# Interface mutations in a minibinder against a YCII-related protein

The target was a YCII-related domain-containing protein from Bacillota.

Target sequence: MFLITITIKSDQVPKDQAEELLAKHRAWFKSEFDAGNFKIVGPLKDRGMAGIVIAKADSRQELDAMIAKDAYYPNLATYDVAEFKANLVADDIEGD

Starting binder sequence: SNTDFLTDDQRAKARQVKIDAVNDVFEAHAKHGMTPDGLLDVAREKIYYYADEYLGDELTDVQFQALADALYDEIKAALFLQ

Backbone model:
């Protein structure tokens, strides 16, 4: 399992492209969620333009290929990736 | 919200409202580093500002509020906030 922390570089997003790139970014993580690759997606509540993804991938290389499809990749967002073991997962996890 | 009342010209103006409001949300974050709730407050303020500027004399109060609510829902969805 992977934890991805995504931070959009708002000061580097071209003004006339902000809405378009945000729409493409949303379409990207929705597509990966619908494919079953992203299990949890959501914003951080303590700072704007940042979110987390809990992702399932067979390798870091496969995960990097998923990240490379994001409209902000490579330079309009940061992608902090940590691999972790999901030792305890509750049966009743629901979206807010 | 239902926005089927918009003419094609008004729909183009509504799209520009969204573009300009999202630009201002990104500018607010770049300058101030706001929380998601803070950015949604900016979005609502800017939607009202630009919708009034571009469409305020073309829409009834009911139509104006329906448009503003629809645009807010779209921006909220786009910001991960469903």
């Amino acid at each position: 399992m992977f934890l991805i922390t995504i931070t959009i570089k708002s000061d580097q997003v071209p003004k006339d492209q902000a809405e378009e790139l945000l729409a493409k970014h949303r379409a990207w993580f929705k597509s990966e969620f619908d494919a079953g690759n992203f299990k949890i997606v959501g914003p951080l509540k303590d700072r704007g333009m940042a979110g987390i993804v809990i992702a399932k991938a067979d390798s870091r290389q496969e995960l990097d290929a998923m990240i490379a499809k994001d409209a902000y990749y490579p330079n309009l967002a940061t992608y902090d990736v940590a691999e972790f073991k999901a030792n305890l997962v509750a049966d009743d996890i629901e979206g807010d | 919200s239902n926005t089927d009342f918009l003419t094609d010209d008004q729909r183009a103006k509504a799209r520009q409202v969204k573009i300009d409001a999202v630009n201002d949300v990104f500018e607010a974050h770049a300058k101030h580093g706001m929380t998601p709730d803070g950015l949604l407050d900016v979005a609502r303020e800017k939607i009202y500002y630009y919708a009034d500027e571009y469409l305020g004399d073309e829409l009834t109060d009911v139509q104006f509020q329906a448009l503003a609510d629809a645009l807010y829902d779209e921006i909220k969805a786009a910001l991960f906030l469903q």

All structures and outcomes here are model predictions, untested by experiment.

## Helix 1 and the C-terminal segment

The first mutation, N23L, replaced a helix 1 asparagine that hydrogen-bonded to the backbone of target K15. Its predicted binding outlook was likely negative relative to the start. The mutant could not be placed reliably on the target, leaving the cause unclear.

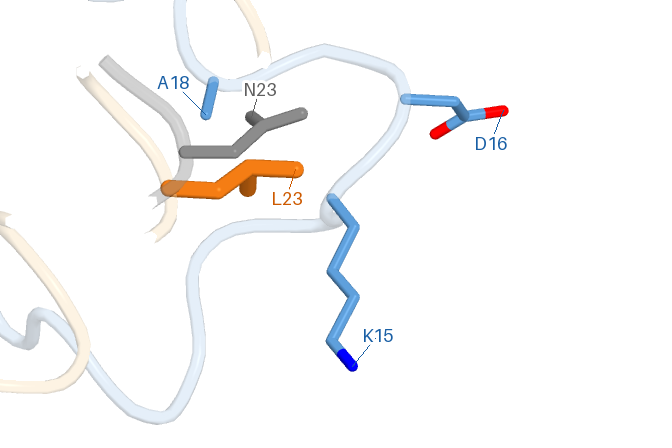
N23L near target K15, D16 and A18, with the old side chain gray, the new one orange and target residues blue. Throughout, dashed lines are the polar contacts of just the one model drawn; the text goes by what most predictions agree on, which may be fewer bonds.

H29N+F80D changed binder H29, which contacted target S10, G48 and M49, and helix 3 residue F80, which lay against target H25, F29 and P43. In the model, this mutant seemed to bind about as strongly as the start. N29 kept the hydrogen bond to target S10 but lost that to G48, and D80 only grazed target P43, suggesting that neither original ring was essential.

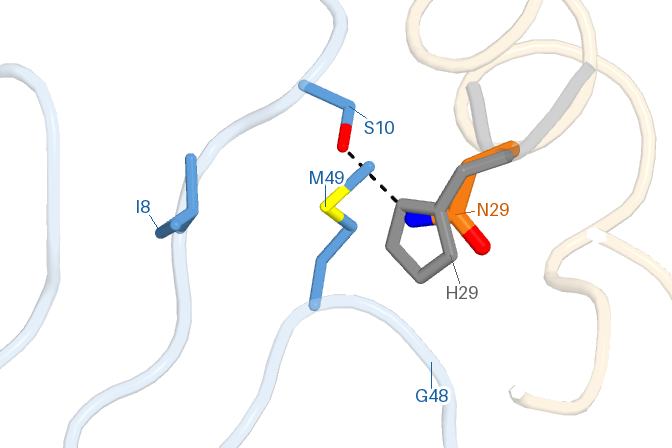
H29N beside target I8, S10, G48 and M49.

I19R+A30Y altered helix 1 where I19 brushed target E19 and A30 rested on target S10 and D11. The computed call was that binding was sharply down. No dependable complex emerged; either larger side chain might have crowded the interface.

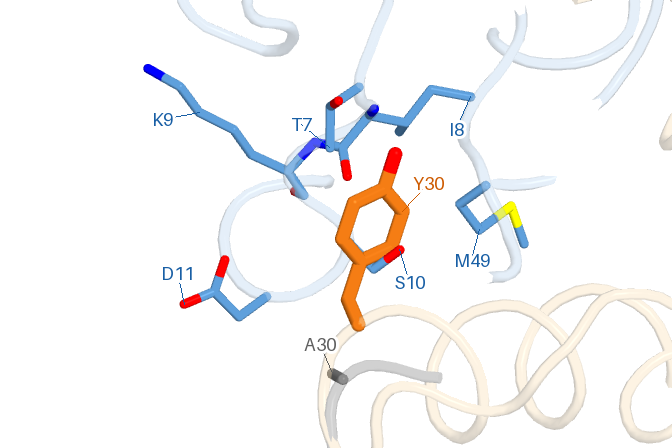
A30Y, laid onto the earlier design's pose, with target T7 through D11 and M49.

N23A+Q82V replaced the asparagine bonded to target K15 and the terminal glutamine, which skimmed target R26. Per the model, the pair probably boosted affinity, and both mutations were carried forward. Binder A23 packed against target K15, V82 remained peripheral, and binder L81 replaced F80 against target F29. Given the leucine result, position 23 may favor a small residue, although neither mutation was tested alone.

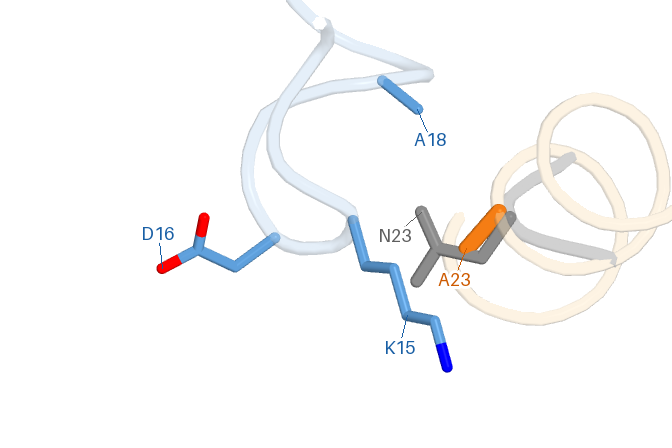
N23A beside target K15, D16 and A18.

V22I enlarged a helix 1 residue lying against target A18 and E19. Predicted affinity probably stayed level with the best design so far, and valine was retained. Isoleucine met the same partners, so its extra carbon apparently added little.

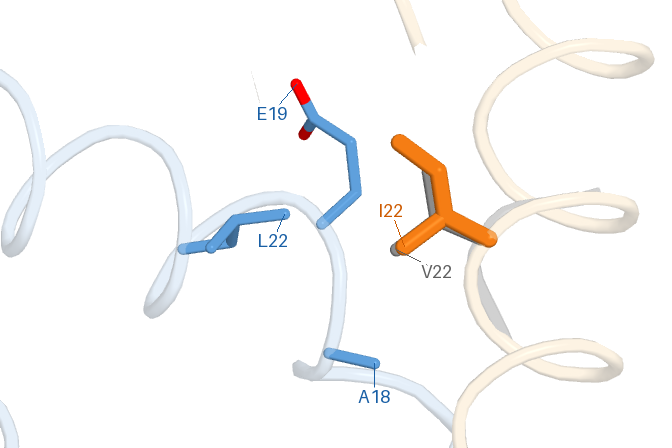
V22I with target A18, E19 and L22.

M34L+F80V changed loop residue M34, whose backbone bonded to that of target G48, and F80, then resting on target P43. The predicted binding outlook was likely neutral, and neither mutation was kept. L34 preserved the backbone bond, which requires no particular side chain, while V80 skirted target G42 and P43. Binder H29 lost target S10, perhaps offset by binder V82 reaching target M49.

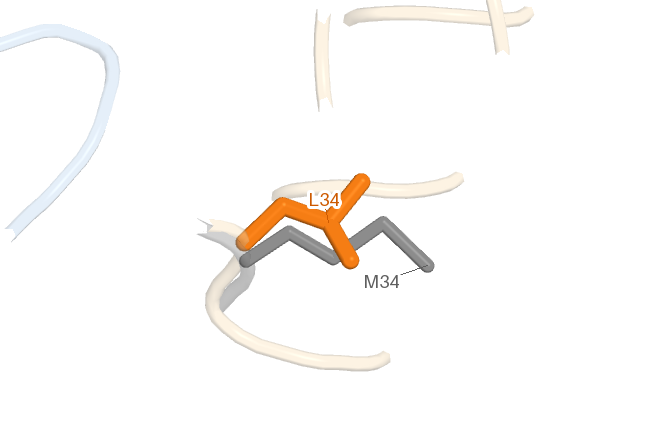
M34L, with no target residue close enough to be drawn.

K18R+F26W altered two helix 1 residues: K18, salt-bridged to target E19, and F26, seated among target S10, V13, A18, L22 and M49. The modelled mutant seemed to bind far less strongly than the best design so far. Its placement was uncertain. Arginine preserves the charge, so an oversized tryptophan was a plausible but unproven cause.

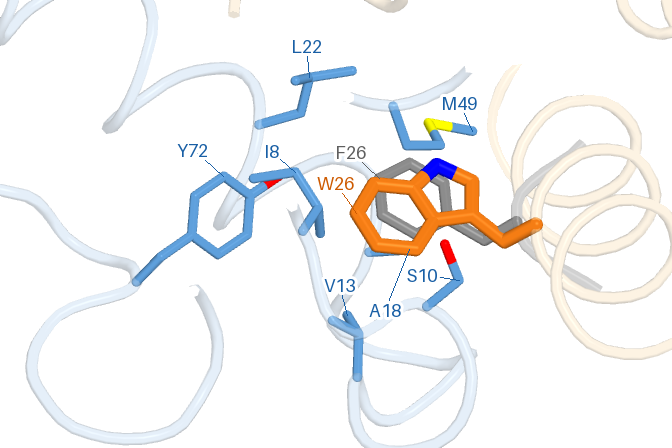
F26W among target I8, S10, V13, A18, L22, M49 and Y72.

A30Y was next made alone, at the alanine facing target S10 and D11. The model's call was that binding was down. Tyrosine touched the same residues, so the contacts offered no explanation, though a bulky ring may fit poorly against this polar patch.

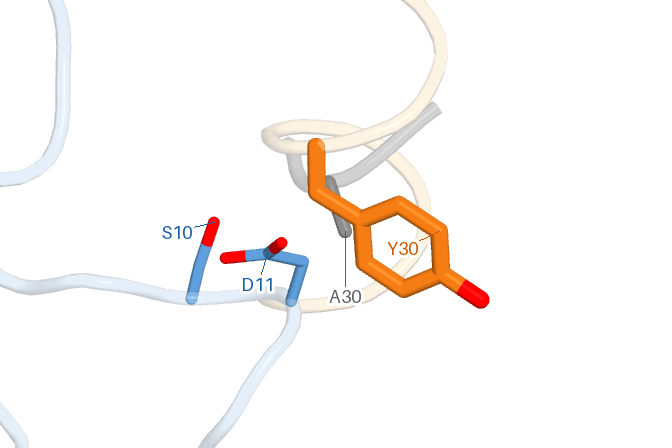
A30Y against target S10 and D11.

F26L+E27D+F80I changed binder F26 in its largely nonpolar site, E27, salt-bridged to target K15, and F80, against target P43. According to the model, the combination probably lowered affinity. L26 no longer reached target L22, D27 kept the salt bridge without the packing, and I80 hardly met target P43. Shorter side chains may have loosened the fit, but their effects could not be separated.

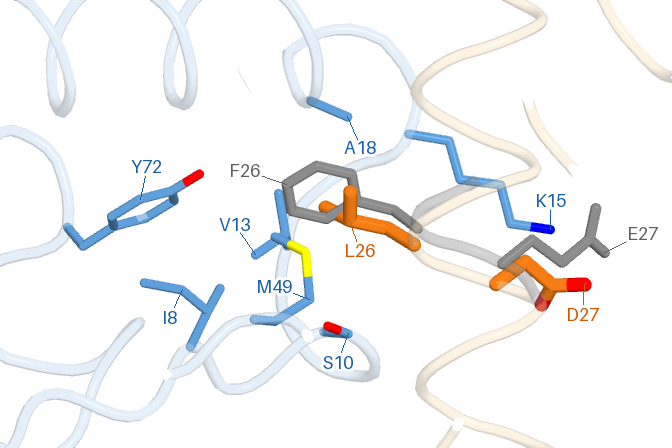
F26L+E27D with nearby target residues, including S10, V13, K15, A18 and M49.

## The connecting loop and helix 2

T35W replaced a binder loop threonine that lightly touched target K45 through G48. Predicted affinity probably sank below the best design so far. Tryptophan packed along that stretch and hydrogen-bonded to the backbone of target K45 and R47. However, binder M34 and P36 lost their hold on target G48, and binder L39 left target M49, suggesting that the new contacts displaced more useful ones.

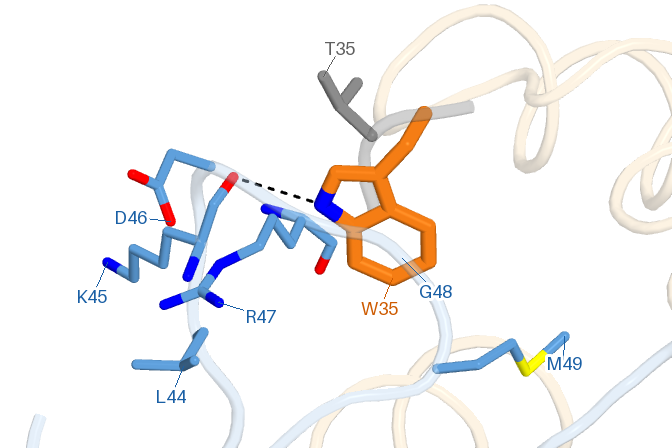
T35W alongside target L44 through M49.

L39F changed a helix 2 leucine that sat on target G48 and M49. The prediction was that binding was steeply down. Phenylalanine retained only G48, and binder H29 separated from target S10. The rigid ring probably fitted poorly where leucine had nestled against the methionine.

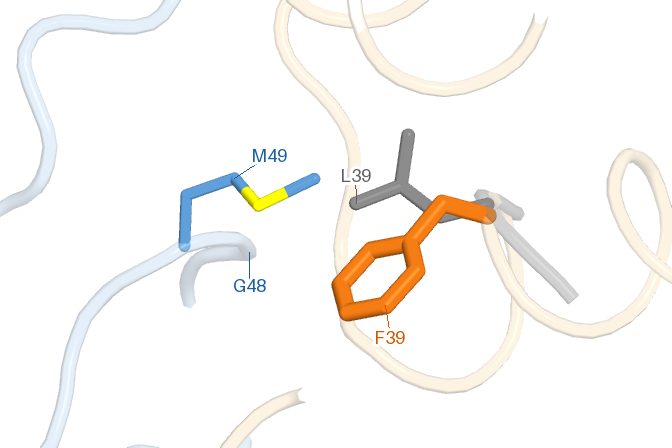
L39F beside target G48 and M49.

## The helices and the terminal tail

V25F+H29I altered helix 1 at V25, marginally in contact with target M49, and H29, hydrogen-bonded to target S10 and the G48 backbone. The predicted binding outlook was likely very negative. F25 gained no packing, I29 formed neither bond, and binder M34 lost its bond to target G48. Since asparagine had been tolerated, position 29 may prefer a polar residue, though the bulk of F25 could also have contributed.

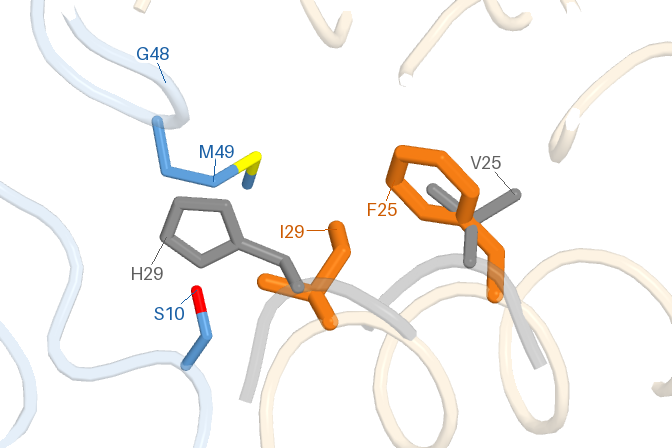
V25F+H29I near target S10, G48 and M49.

E27Y+L81I replaced the glutamate paired with target K15 and a tail leucine covering target F29, V41, G42 and P43. This mutant seemed, by prediction, to bind less strongly than the best design so far. Y27 still touched the lysine but could not form a salt bridge, and I81 lost target G42 and P43. Either loss could have mattered.

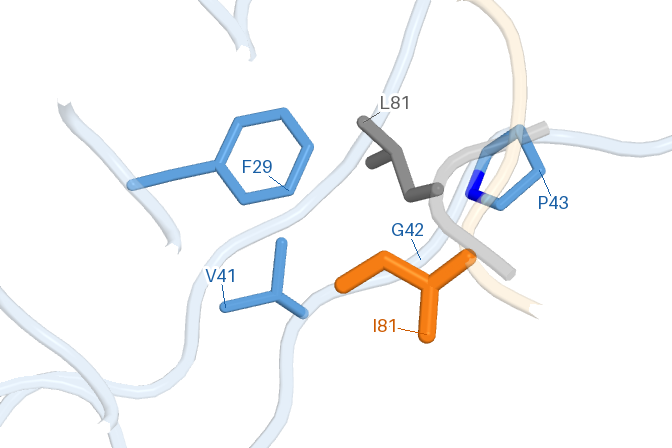
L81I with target F29, V41, G42 and P43.

P36Y replaced a helix 2 proline lying against target K45, R47 and G48. The computed call was that binding was markedly up, and the mutation was carried forward. Tyrosine packed against target P43 and K45 and made a backbone-to-backbone hydrogen bond with K45, plausibly using the amide hydrogen that proline lacks. Binder D37 also gained a salt bridge to target K45, and binder T35 settled against target D46, while binder F80 left target P43.

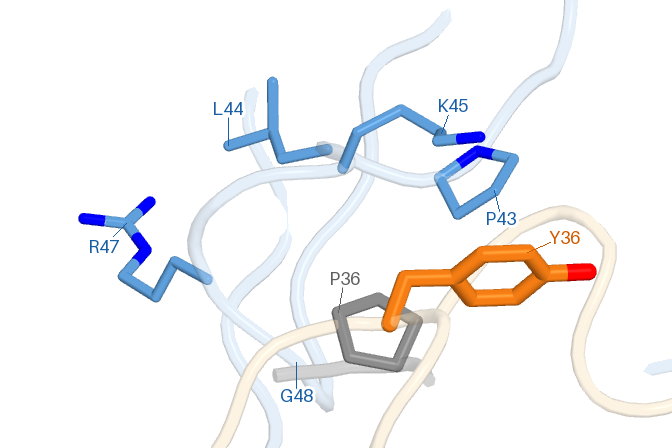
P36Y beside target P43, L44, K45, R47 and G48.

A78Y+F80D+V82I changed helix 3 and the tail. A78 had touched target L22 and R26, F80 target F29, and V82 target I8, H25 and M49. Per the model, the set probably raised affinity, and all three mutations were kept. Y78 hydrogen-bonded to target E19 and lay along target L22, A23 and R26. I82 met the nonpolar target residues I8, L22, M49 and A50, whereas D80 made little contact. Broader packing was a plausible reason, but no single mutation could be credited.

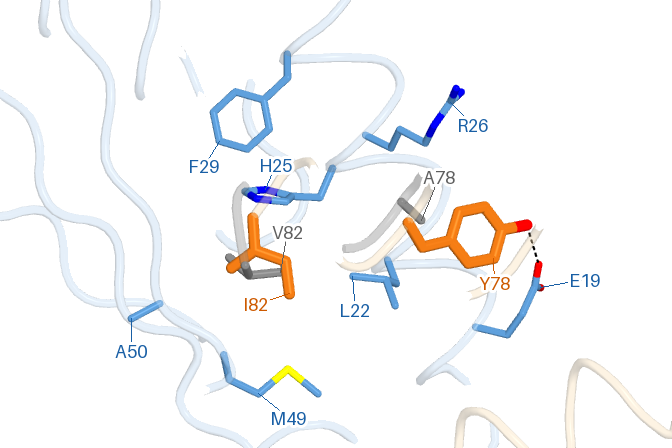
A78Y+V82I with surrounding target residues, including E19, L22, R26, M49 and A50.

I82L shifted the branch point of the terminal side chain, which contacted target I8, L22, M49 and A50. Modelled affinity probably stayed level with the best design so far, and isoleucine remained. Leucine kept only target M49, a loss of packing that the outcome did not reflect.

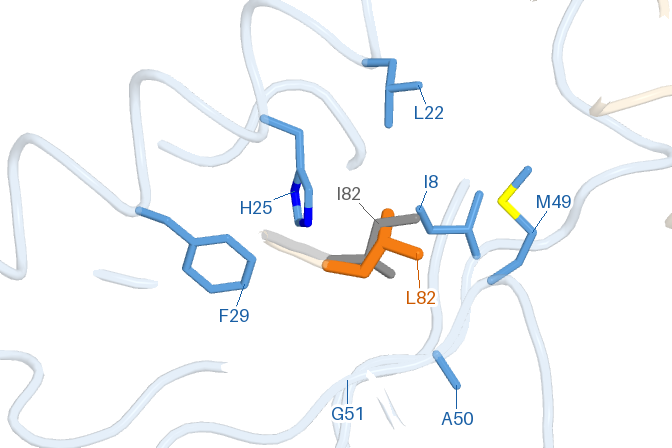
I82L near target residues including I8, L22, M49 and A50.

A30I+A77V+I82M changed A30, against target S10 and D11; helix 3 residue A77, whose backbone bonded to target R26; and I82, in its nonpolar site. The predicted binding outlook was likely negative. I30 kept the same partners, V77 exchanged the hydrogen bond for packing, and M82 traded target A50 for P43. Binder A23 also lost target K15. Bulk at position 30 would be consistent with A30Y, but the missing bond could also have contributed.

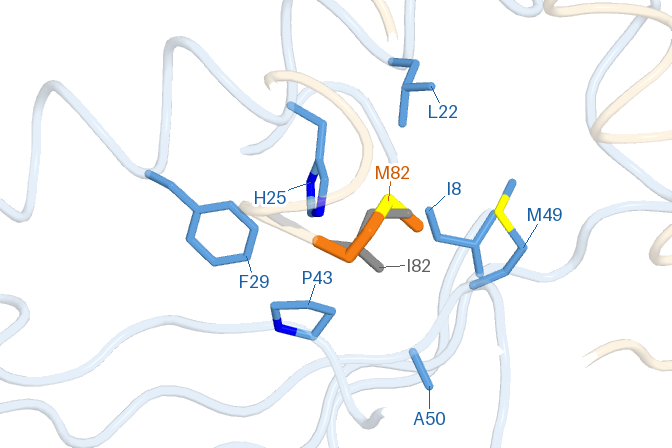
I82M among target residues including I8, L22, P43 and M49.

## The whole interface

The best design overall carried N23A+P36Y+A78Y+F80D+Q82I. It had a confidently modelled interface and was predicted to bind far more strongly than the start.

Final binder sequence: SNTDFLTDDQRAKARQVKIDAVADVFEAHAKHGMTYDGLLDVAREKIYYYADEYLGDELTDVQFQALADALYDEIKAYLDLI

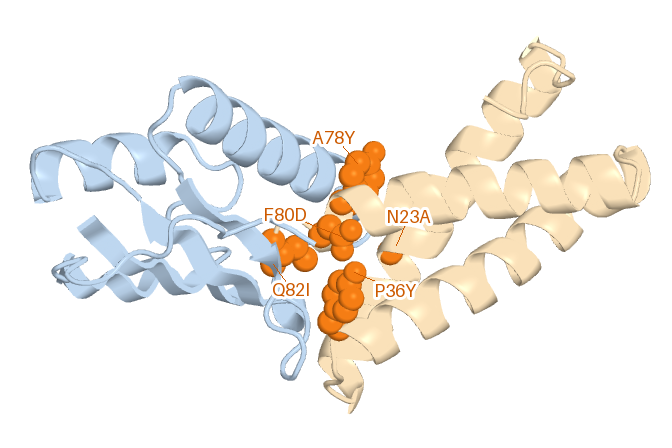
The final complex, with the target pale blue, the binder pale orange and side chains that differ from the start as orange spheres.

The predictions favor nonpolar side chains closely fitted around target L22 and M49, notably binder F26 and L39, with binder L81 against target F29 and V41. Around these, they favor a polar hydrogen-bonding residue at binder position 29, small residues at 23 and 30, and retaining K18 and E27 opposite target E19 and K15. Tyrosine at binder position 36, offering both ring packing and a backbone bond to target K45, has the clearest individual support. Binder Y78 and a branched nonpolar residue at 82 are supported in combination, while position 80 appears tolerant.

The predictions disfavor aromatic bulk at binder positions 30, 35 and 39, and leucine at 23. Less certainly, because the mutations came in groups, they also argue against resizing binder F26, making position 29 nonpolar or removing the charge at 27.